The target is the DUF3471 domain-containing protein from Pontibacter aydingkolensis.

Target sequence: MRTNATQLARYAGEYQVAPKMSFIVKVNGSQLFVEAPGQDKFEVFPEAEDKLFVKVAPAQVTFEKDENGQIAKMNLHHGGRAMPAKKIN

Starting nanobody, numbered sequentially along the chain: QVQLAESGGGLVQPGGSLRLSCSASGGFDVFDTMGWYRQAPGKQRELVASISGEDGSNTNYADSVKGRFTISRDNVEKRVYLEMNNLKPEDTAVYYCNAGFFLSSYWGQGTQVTVSS

Structure prediction before any mutation:
């Protein structure tokens, strides 16, 4: 299933994992990227609604909505653990 | 930017002891695996010790340091330590702190440990 560019744009923003440490989610056309602090970005691909995966590693990201339906949080899944990141922009 | 900083290196006589410390500029609580590597002149960087798990219960050591070195993690002071006892000349190297989370890995600048008479 392919998510259109408008749906991908809803995920864009800054997601904070700790003070002064944020992942940046960016849209470039039909592609979505997750950029770690001081590291190269990773492309993520839709797997299901609000769930995306990384093709080059056993890793996924999921997004959670608040009560108004707006994206409020990203969870980074790797190694059997999930790291929550709160959307701050 | 995540920055790791090592301290505690120095010059010590054979049989001596040193304690290395590693801190992070931020995000200590999100690291899932932290460790110490070392690199002697002309050699490849090698794992010395690693610590992982929610309470730091999973530790691994290079065979050459077992029984002499102890890695520990202090979640209150937000530091990782390497206690090095009974140091030998072959332990001479630059020691690097390493930490990772998600698909990312971070290195410190290193601290020199020299074991010589």
């Amino acid at each position: 299933m392919r998510t259109n560019a408008t749906q991908l744009a809803r995920y864009a923003g800054e997601y904070q994992v700790a003070p002064k440490m944020s992942f940046i989610v960016k849209v470039n056309g039909s592609q979505l990227f997750v950029e770690a602090p001081g590291q190269d970005k990773f492309e993520v691909f839709p797997e299901a609604e609000d769930k995306l995966f990384v093709k080059v590693a056993p890793a996924q990201v999921t997004f959670e909505k608040d009560e108004n339906g707006q994206i409020a949080k990203m969870n980074l899944h790797h190694g059997g653990r999930a790291m929550p990141a709160k959307k701050i922009n | 930017q995540v920055q790791l900083a090592e301290s505690g290196g120095g010059l010590v006589q054979p049989g001596g002891s040193l304690r290395l410390s590693c801190s992070a500029s931020g995000g200590f609580d999100v690291f899932d695996t932290m460790g110490w590597y070392r690199q002697a002149p002309g050699k490849q960087r090698e794992l010395v010790a690693s610590i992982s798990g929610e309470d730091g219960s999973n530790t691994n050591y290079a065979d050459s340091v077992k029984g002499r070195f102890t890695i520990s993690r202090d979640n209150v002071e937000k530091r990782v330590y390497l206690e090095m006892n009974n140091l030998k000349p072959e332990d001479t190297a630059v020691y690097y702190c390493n930490a990772g989370f998600f698909l990312s890995s971070y290195w410190g600048q290193g601290t020199q440990v020299t074991v010589s008479s």

All structures and binding outcomes here are computed predictions of the interface, and none has been tested by experiment.

## Round 1

The starting nanobody, the first reference, receives Asp32→Tyr/Leu103→Tyr/Ser104→Val. Asp32 in CDR1 rests against target Arg81. In CDR3, Leu103 contacts target Phe42, Val54, Ala57, Ala59 and His78, and Ser104 meets target Gln39.

It seems from the prediction that this variant binds far less strongly than the reference. It has no reliable placement on the target. Tyrosine may be too large or polar for the mostly nonpolar site around Leu103, but the three changes cannot be separated.

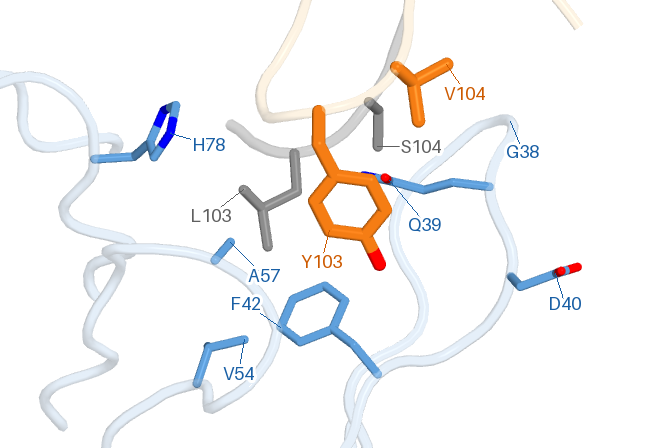
Leu103→Tyr/Ser104→Val near target Gln39, Phe42, Val54 and His78, with old side chains gray, new ones orange and target residues blue. In every panel, a dashed line is a polar contact in that particular model; a bond that most other predictions lack is treated as absent in the text.

## Round 2

The changes are Gly26→Leu/Gly53→Ala/Ser105→Trp. Gly26 in CDR1 grazes target Met21, Gly53 in CDR2 grazes target Arg81, and the backbone of Ser105 in CDR3 hydrogen-bonds to target Gln39.

The variant should, by prediction, bind about as well as the reference, which stays. Leu26 lies against target Lys20 and Met21, Ala53 makes no lasting contact, and Trp105 keeps the backbone bond. The added contact brings no net gain, perhaps because it is peripheral.

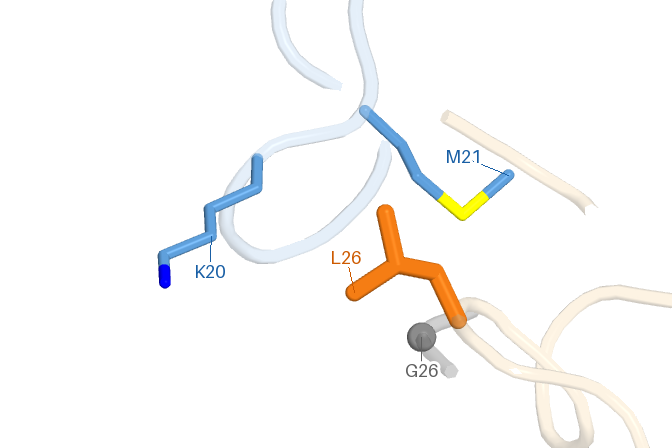
Gly26→Leu beside target Lys20 and Met21.

## Round 3

This round makes Gly27→Tyr/Phe102→Ser/Leu103→Tyr. Gly27 in CDR1 brushes target Ala18 and Met21. Phe102 in CDR3 sits among target Phe23, Ala59, Leu76, His77 and His78, with a backbone hydrogen bond to His78. Leu103 fills the neighboring site.

For this mutant, predicted binding is greatly diminished, and no dependable complex emerges. Serine cannot fill the space of a phenyl ring, which is a plausible cause, although either tyrosine could contribute.

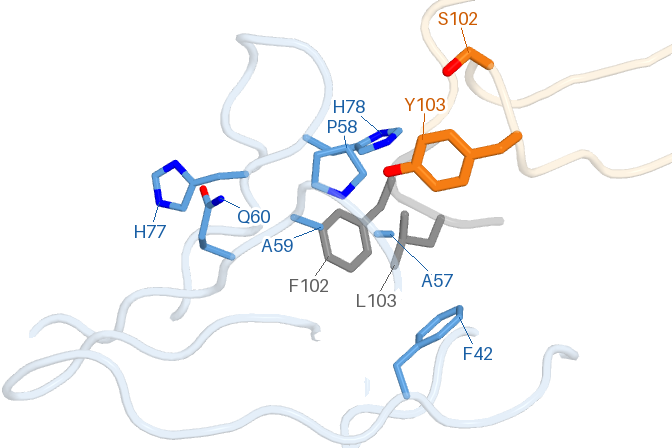
Phe102→Ser/Leu103→Tyr, overlaid on the reference pose near target Phe42, Ala59, His77 and His78.

## Round 4

Ser105→Tyr is made alone, at the position whose backbone bonds to target Gln39.

It seems that the variant binds about as strongly as the reference in the model, and it is not retained. The bond to Gln39 persists, as suits a main-chain interaction. Elsewhere, Asp32 forms a salt bridge with target Arg81 and Tyr106 reaches target Met21, while Phe102 loses its bond to target His78. These shifts may cancel out.

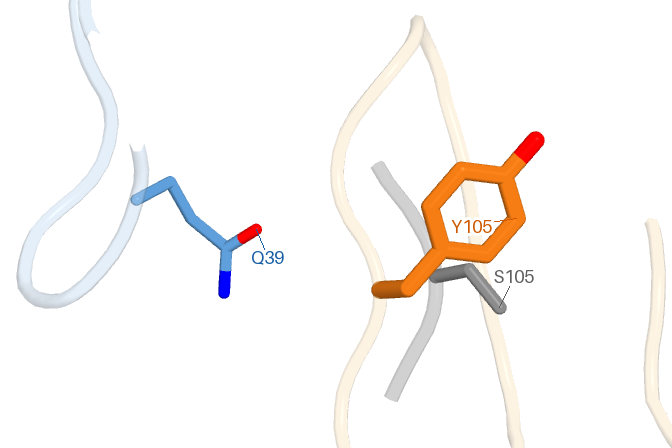
Ser105→Tyr beside target Gln39.

## Round 5

Phe102→Gly/Ser104→Thr/Ser105→Arg alters the ring lying against target Phe23 and Leu76, along with both serines that meet target Gln39.

The variant is expected to bind less tightly than the reference. Its position on the target is uncertain. Glycine removes the ring and loosens the backbone, a likely cost, though the other changes may share responsibility.

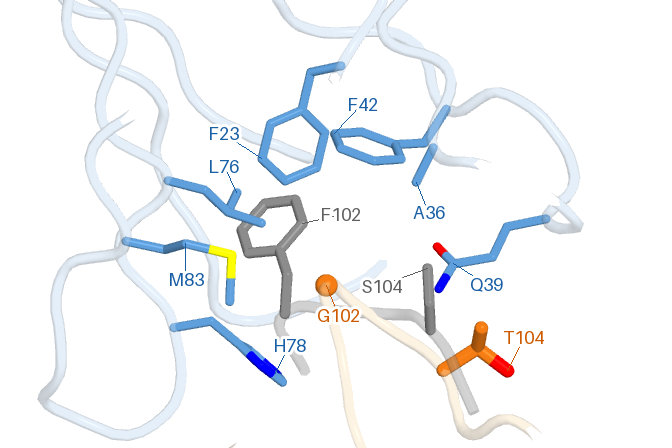
Phe102→Gly/Ser104→Thr near target Phe23, Gln39, Leu76 and His78.

## Round 6

Phe102→Gln is the only change, replacing the side chain held among target Phe23, Ala59, Leu76, His77 and His78.

Predicted binding of the mutant is sharply diminished, with no credible docking arrangement. The loss here belongs to position 102 alone. A flexible, polar amide is probably a poor substitute for a flat hydrophobic ring between aromatic and aliphatic neighbors.

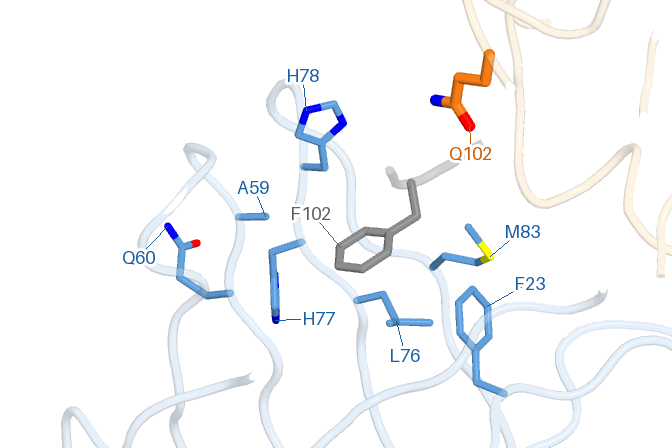
Phe102→Gln, superposed on the reference pose near target Phe23, Ala59, Leu76 and His78.

## Round 7

Tyr106→Pro changes a CDR3 residue that lies against target Pro37 and Gln39 and hydrogen-bonds to the backbone of Pro37.

It seems that the variant binds far more weakly than the reference, according to a prediction that finds no settled pose. Proline removes the aromatic ring and restricts the backbone, which may distort the stretch of CDR3 facing the target.

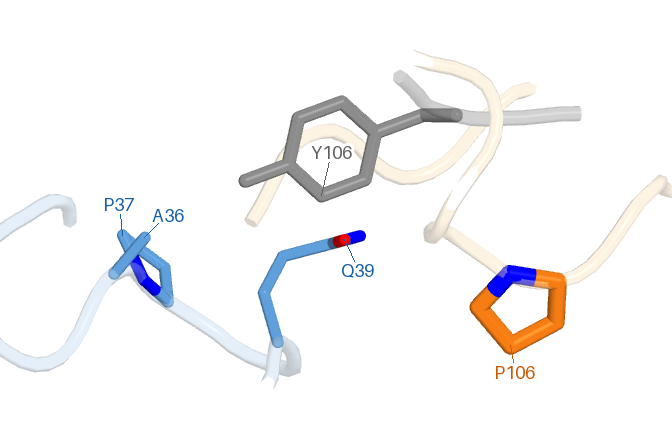
Tyr106→Pro, overlaid on the reference pose near target Ala36, Pro37 and Gln39.

## Round 8

Asp32→Glu/Phe102→Met/Ser105→Gly changes the residues facing target Arg81, the Phe23 and Leu76 patch, and Gln39, respectively.

The variant should bind far less tightly than the reference in the model, and it cannot be placed with confidence. Methionine is hydrophobic but lacks the rigid face of phenylalanine, so hydrophobicity alone may not suffice. The accompanying changes leave this tentative.

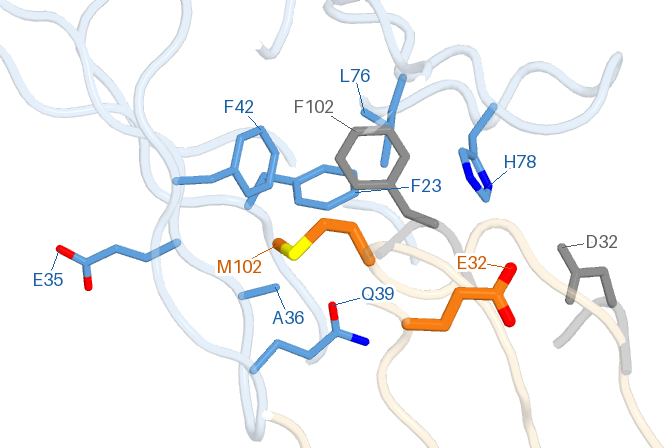
Phe102→Met/Asp32→Glu, with target Phe23, Gln39, Phe42, Leu76 and His78.

## Round 9

The changes are Val30→Asn/Phe101→Glu. Val30 in CDR1 lightly touches target Val17, Ala18, Met21 and Met83. Phe101 in CDR3 contacts target Met21, Phe23, Pro37 and Met83.

In this mutant, computed binding is greatly diminished, and no trustworthy pose remains. Both changes bring polar groups to a nonpolar surface, where shedding water, especially from a carboxylate, is probably costly.

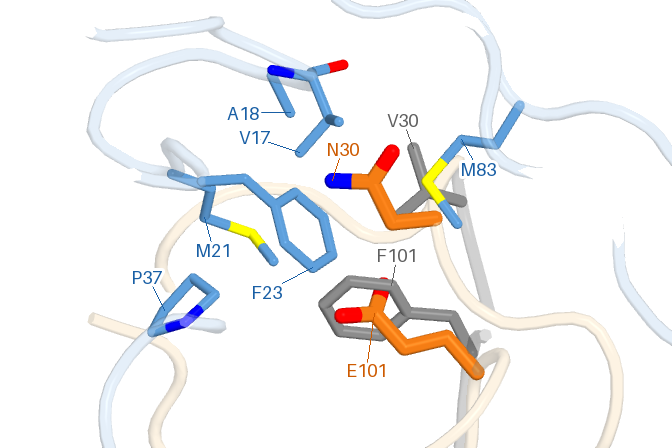
Phe101→Glu/Val30→Asn, superposed on the reference pose near target Val17, Met21, Phe23 and Met83.

## Round 10

Phe101→Val puts a small branched side chain in place of the ring touching target Met21, Phe23, Pro37 and Met83.

It seems from the prediction that the variant binds more strongly, and it becomes the reference. Val101 keeps only Met21 and Met83, but CDR1 now brings Val30 against target Ala18 and Phe31 against target Met21. Tyr106 loses its bond to target Pro37. In this setting, a smaller residue that is still nonpolar may let CDR1 settle closer.

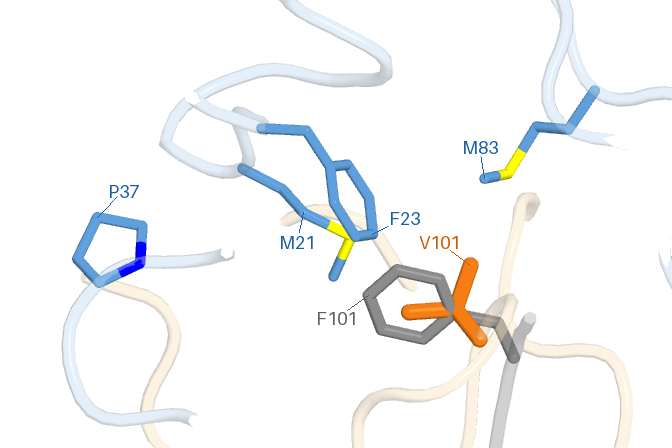
Phe101→Val among target Met21, Phe23, Pro37 and Met83.

## Round 11

Phe31→Trp enlarges the CDR1 ring that now rests on target Met21.

The variant is expected to bind far less tightly than the Val101 reference. No convincing complex is found. The larger indole may not fit beside Met21, or it may disturb the shape of CDR1.

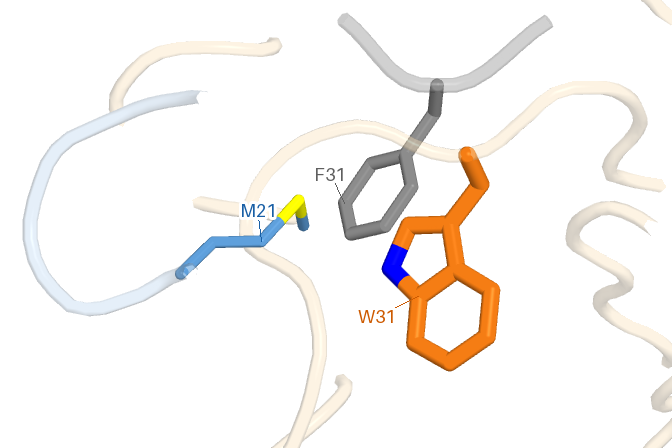
Phe31→Trp beside target Met21.

## Round 12

This round combines Asp32→Glu/Ser105→Tyr. In the reference, Asp32 only skims target His78 and Arg81, and Ser105 bonds through its backbone to target Gln39.

The mutant's predicted binding is enhanced, and both changes are carried forward. Glu32 hydrogen-bonds to target His78, Tyr105 keeps the backbone bond, and framework Gln1 meets target Pro37. The extra methylene of glutamate plausibly brings its carboxylate within reach of the histidine, though this round alone cannot apportion the gain.

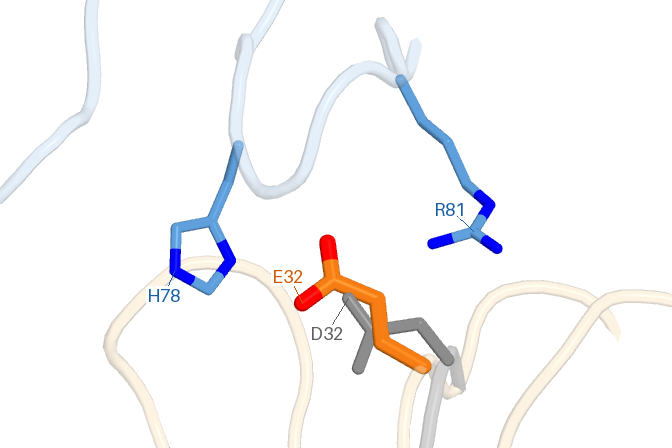
Asp32→Glu near target His78 and Arg81.

## Round 13

Phe102→Ile places a branched aliphatic residue where the ring contacts target Phe23, Ala59, Leu76, His77 and His78.

It seems that the variant binds far less strongly than the reference in the model, which gives it no secure placement. Since isoleucine is strongly hydrophobic, the site probably selects for the size and flat shape of phenylalanine as well.

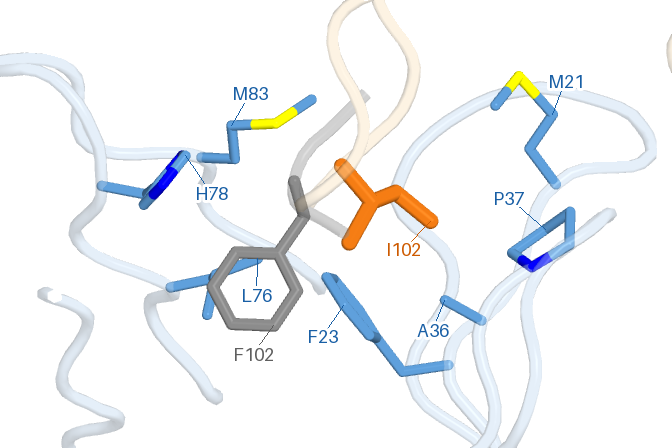
Phe102→Ile near target Phe23, Leu76, His78 and Met83.

## Round 14

Tyr105→Ser restores the original residue at the position bonded to target Gln39, leaving Glu32 in place.

The variant should, by prediction, bind about as well as the reference, which keeps Tyr105. The backbone bond survives, while Gln1 loses contact with target Pro37 and Leu103 with target His78. Because the tyrosine is dispensable here, Glu32 probably supplies most of the gain in round 12.

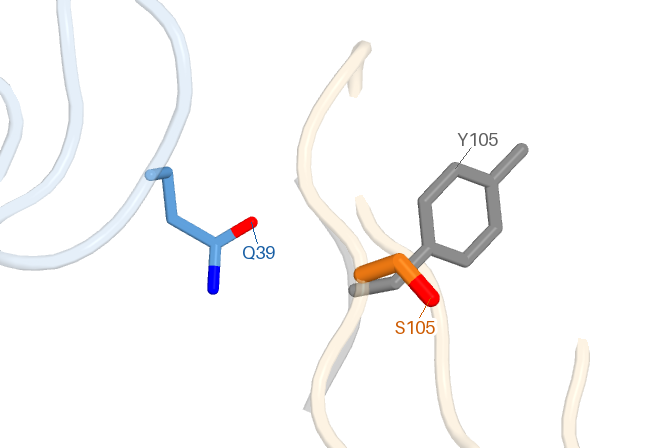
Tyr105→Ser beside target Gln39.

## Round 15

Phe102→Val/Ser104→His changes the ring against target Phe23 and Leu76 and the serine against target Gln39.

For this mutant, predicted binding is severely diminished, and the pose is unresolved. Valine presumably leaves even more space unfilled than isoleucine does. The effect of His104 cannot be judged separately.

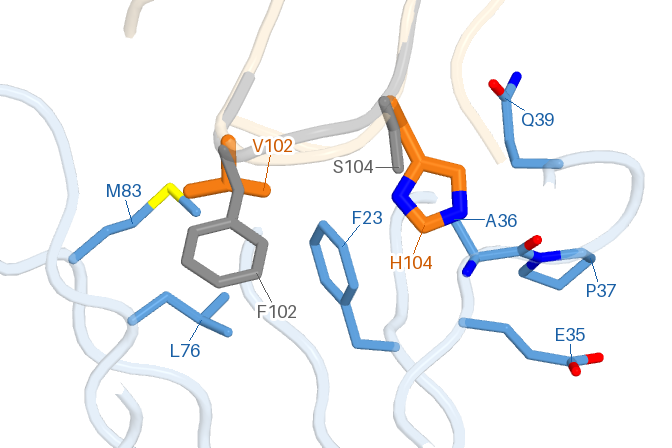
Phe102→Val/Ser104→His, overlaid on the reference pose near target Phe23, Ala36, Gln39 and Leu76.

## Round 16

The changes are Phe102→Tyr/Tyr106→Pro. Phe102 occupies its site by target Phe23 and Leu76, while Tyr106 now only brushes target Met21, Ala36 and Gln39.

It seems from the calculation that the variant binds far less strongly than the reference, without a well-defined pose. An added hydroxyl may be unwelcome at 102, but Pro106 alone causes a large loss in round 7 and could account for this one.

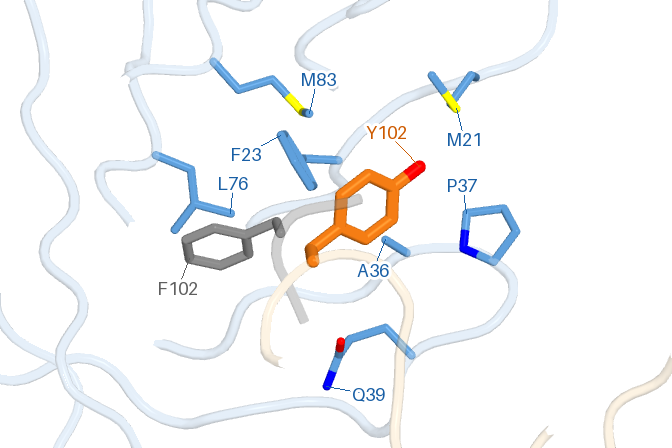
Phe102→Tyr near target Met21, Phe23, Leu76 and Met83.

## Round 17

Tyr105→Phe removes the hydroxyl from a residue that engages target Gln39 through its backbone.

The variant is expected to bind far less tightly than the reference. Phe105 nevertheless keeps the backbone bond, and Tyr106 gains contact with target Gln39 as Gln1 loses target Pro37. These contacts do not explain so large a drop, particularly as serine is tolerated here.

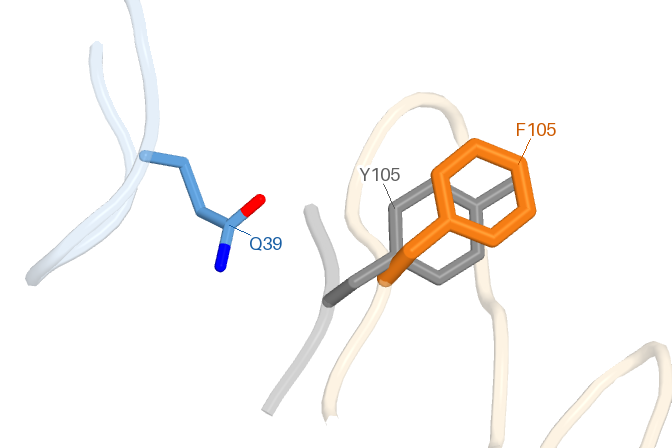
Tyr105→Phe beside target Gln39.

## Round 18

CDR3 receives Val101→Phe/Ser104→Val/Tyr106→Trp. Val101 contacts target Met21 and Met83, Ser104 contacts target Gln39, and Tyr106 grazes target Met21, Ala36 and Gln39.

The mutant's predicted binding is enhanced, and it becomes the reference. Phe101 now lies against target Val17, Phe23, Leu76 and Met83, a different seat from its original one. Val104 reaches target Phe23, Ala36, Gln39 and Phe42, and Trp106 rests on target Met21. The Val30 backbone bonds to target Arg81, while Phe102 adds target Gln60 and Val61 but loses its backbone bond to His78.

Fuller coverage of the nonpolar surface is the likely benefit, though no single change can be credited. Comparison with round 10 suggests that the preferred size at 101 depends on its neighbors.

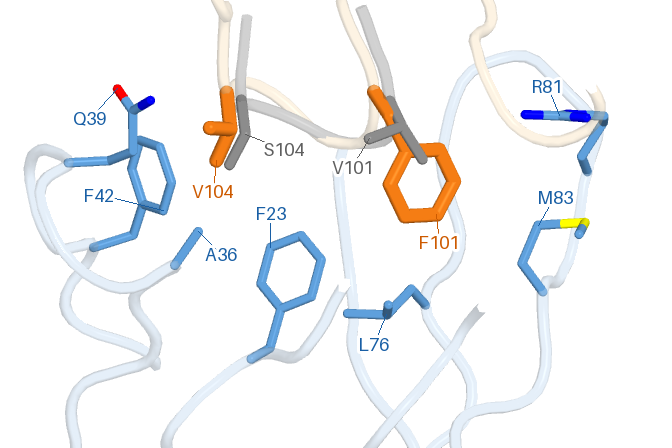
Val101→Phe/Ser104→Val among target Phe23, Ala36, Phe42, Leu76 and Met83.

## Round 19

This round makes Phe31→Val/Leu103→Pro/Tyr105→Trp. Phe31 rests on target Met21, Leu103 contacts target Phe42, Val54, Ala57, Ala59 and His78, and the Tyr105 backbone bonds to target Gln39.

It seems from the prediction that the variant binds far less strongly than the reference, and no reliable pose is obtained. Proline may bend CDR3 and vacate the leucine's site, and valine may fall short of Met21. Trp105, tolerated in round 2, is a less likely cause.

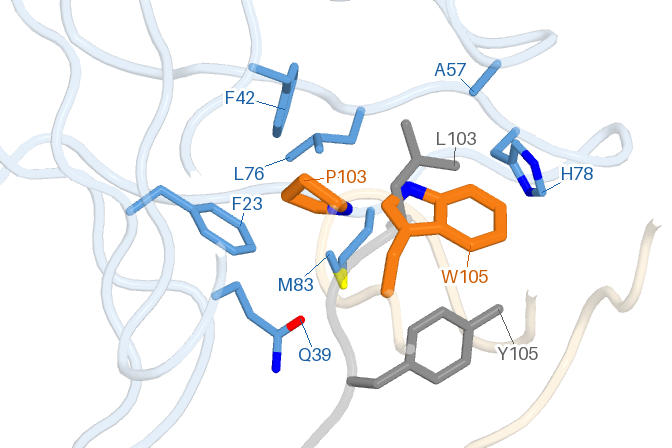
Leu103→Pro/Tyr105→Trp near target Gln39, Phe42, Ala57 and His78.

## What the target favors

The best design is that of round 18, which differs from the start by Asp32→Glu/Ser104→Val/Ser105→Tyr/Tyr106→Trp. It is predicted to bind far better than the starting nanobody, with a confidently modelled interface.

Final sequence: QVQLAESGGGLVQPGGSLRLSCSASGGFDVFETMGWYRQAPGKQRELVASISGEDGSNTNYADSVKGRFTISRDNVEKRVYLEMNNLKPEDTAVYYCNAGFFLVYWWGQGTQVTVSS

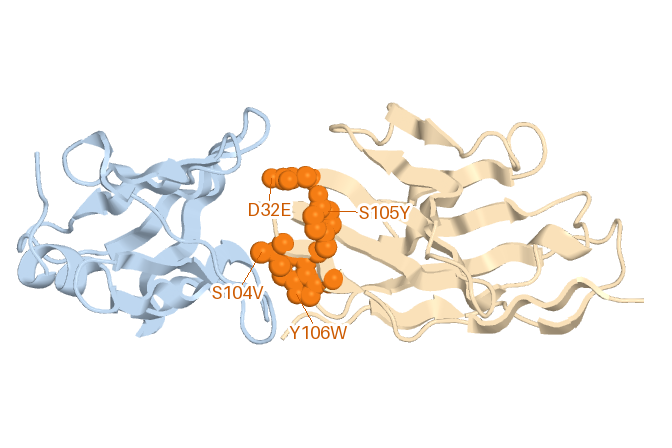
The final complex, with the target pale blue, the binder pale orange and side chains that differ from the start as orange spheres.

The predictions favor a hydrophobic CDR3, at positions 101 to 104, spread over the target's strands around Phe23. Position 102 calls for phenylalanine against target Phe23, Leu76 and His78, since every variant replacing it fares worse. Leucine suits 103, by target Phe42 and Val54, although its replacements appear only alongside other changes. Position 101 takes valine or phenylalanine according to context, and the best combination pairs Phe101 with Val104 and Trp106.

Around this core, the models favor Phe31 on target Met21, a glutamate at 32 long enough to reach target His78, and a backbone bond from 105 to target Gln39, with serine or tyrosine serving about equally. They disfavor proline at 106, tryptophan at 31 and, for unclear reasons, phenylalanine at 105. Polar or charged residues in the nonpolar core, and tyrosine or proline at 103, are probably also best avoided.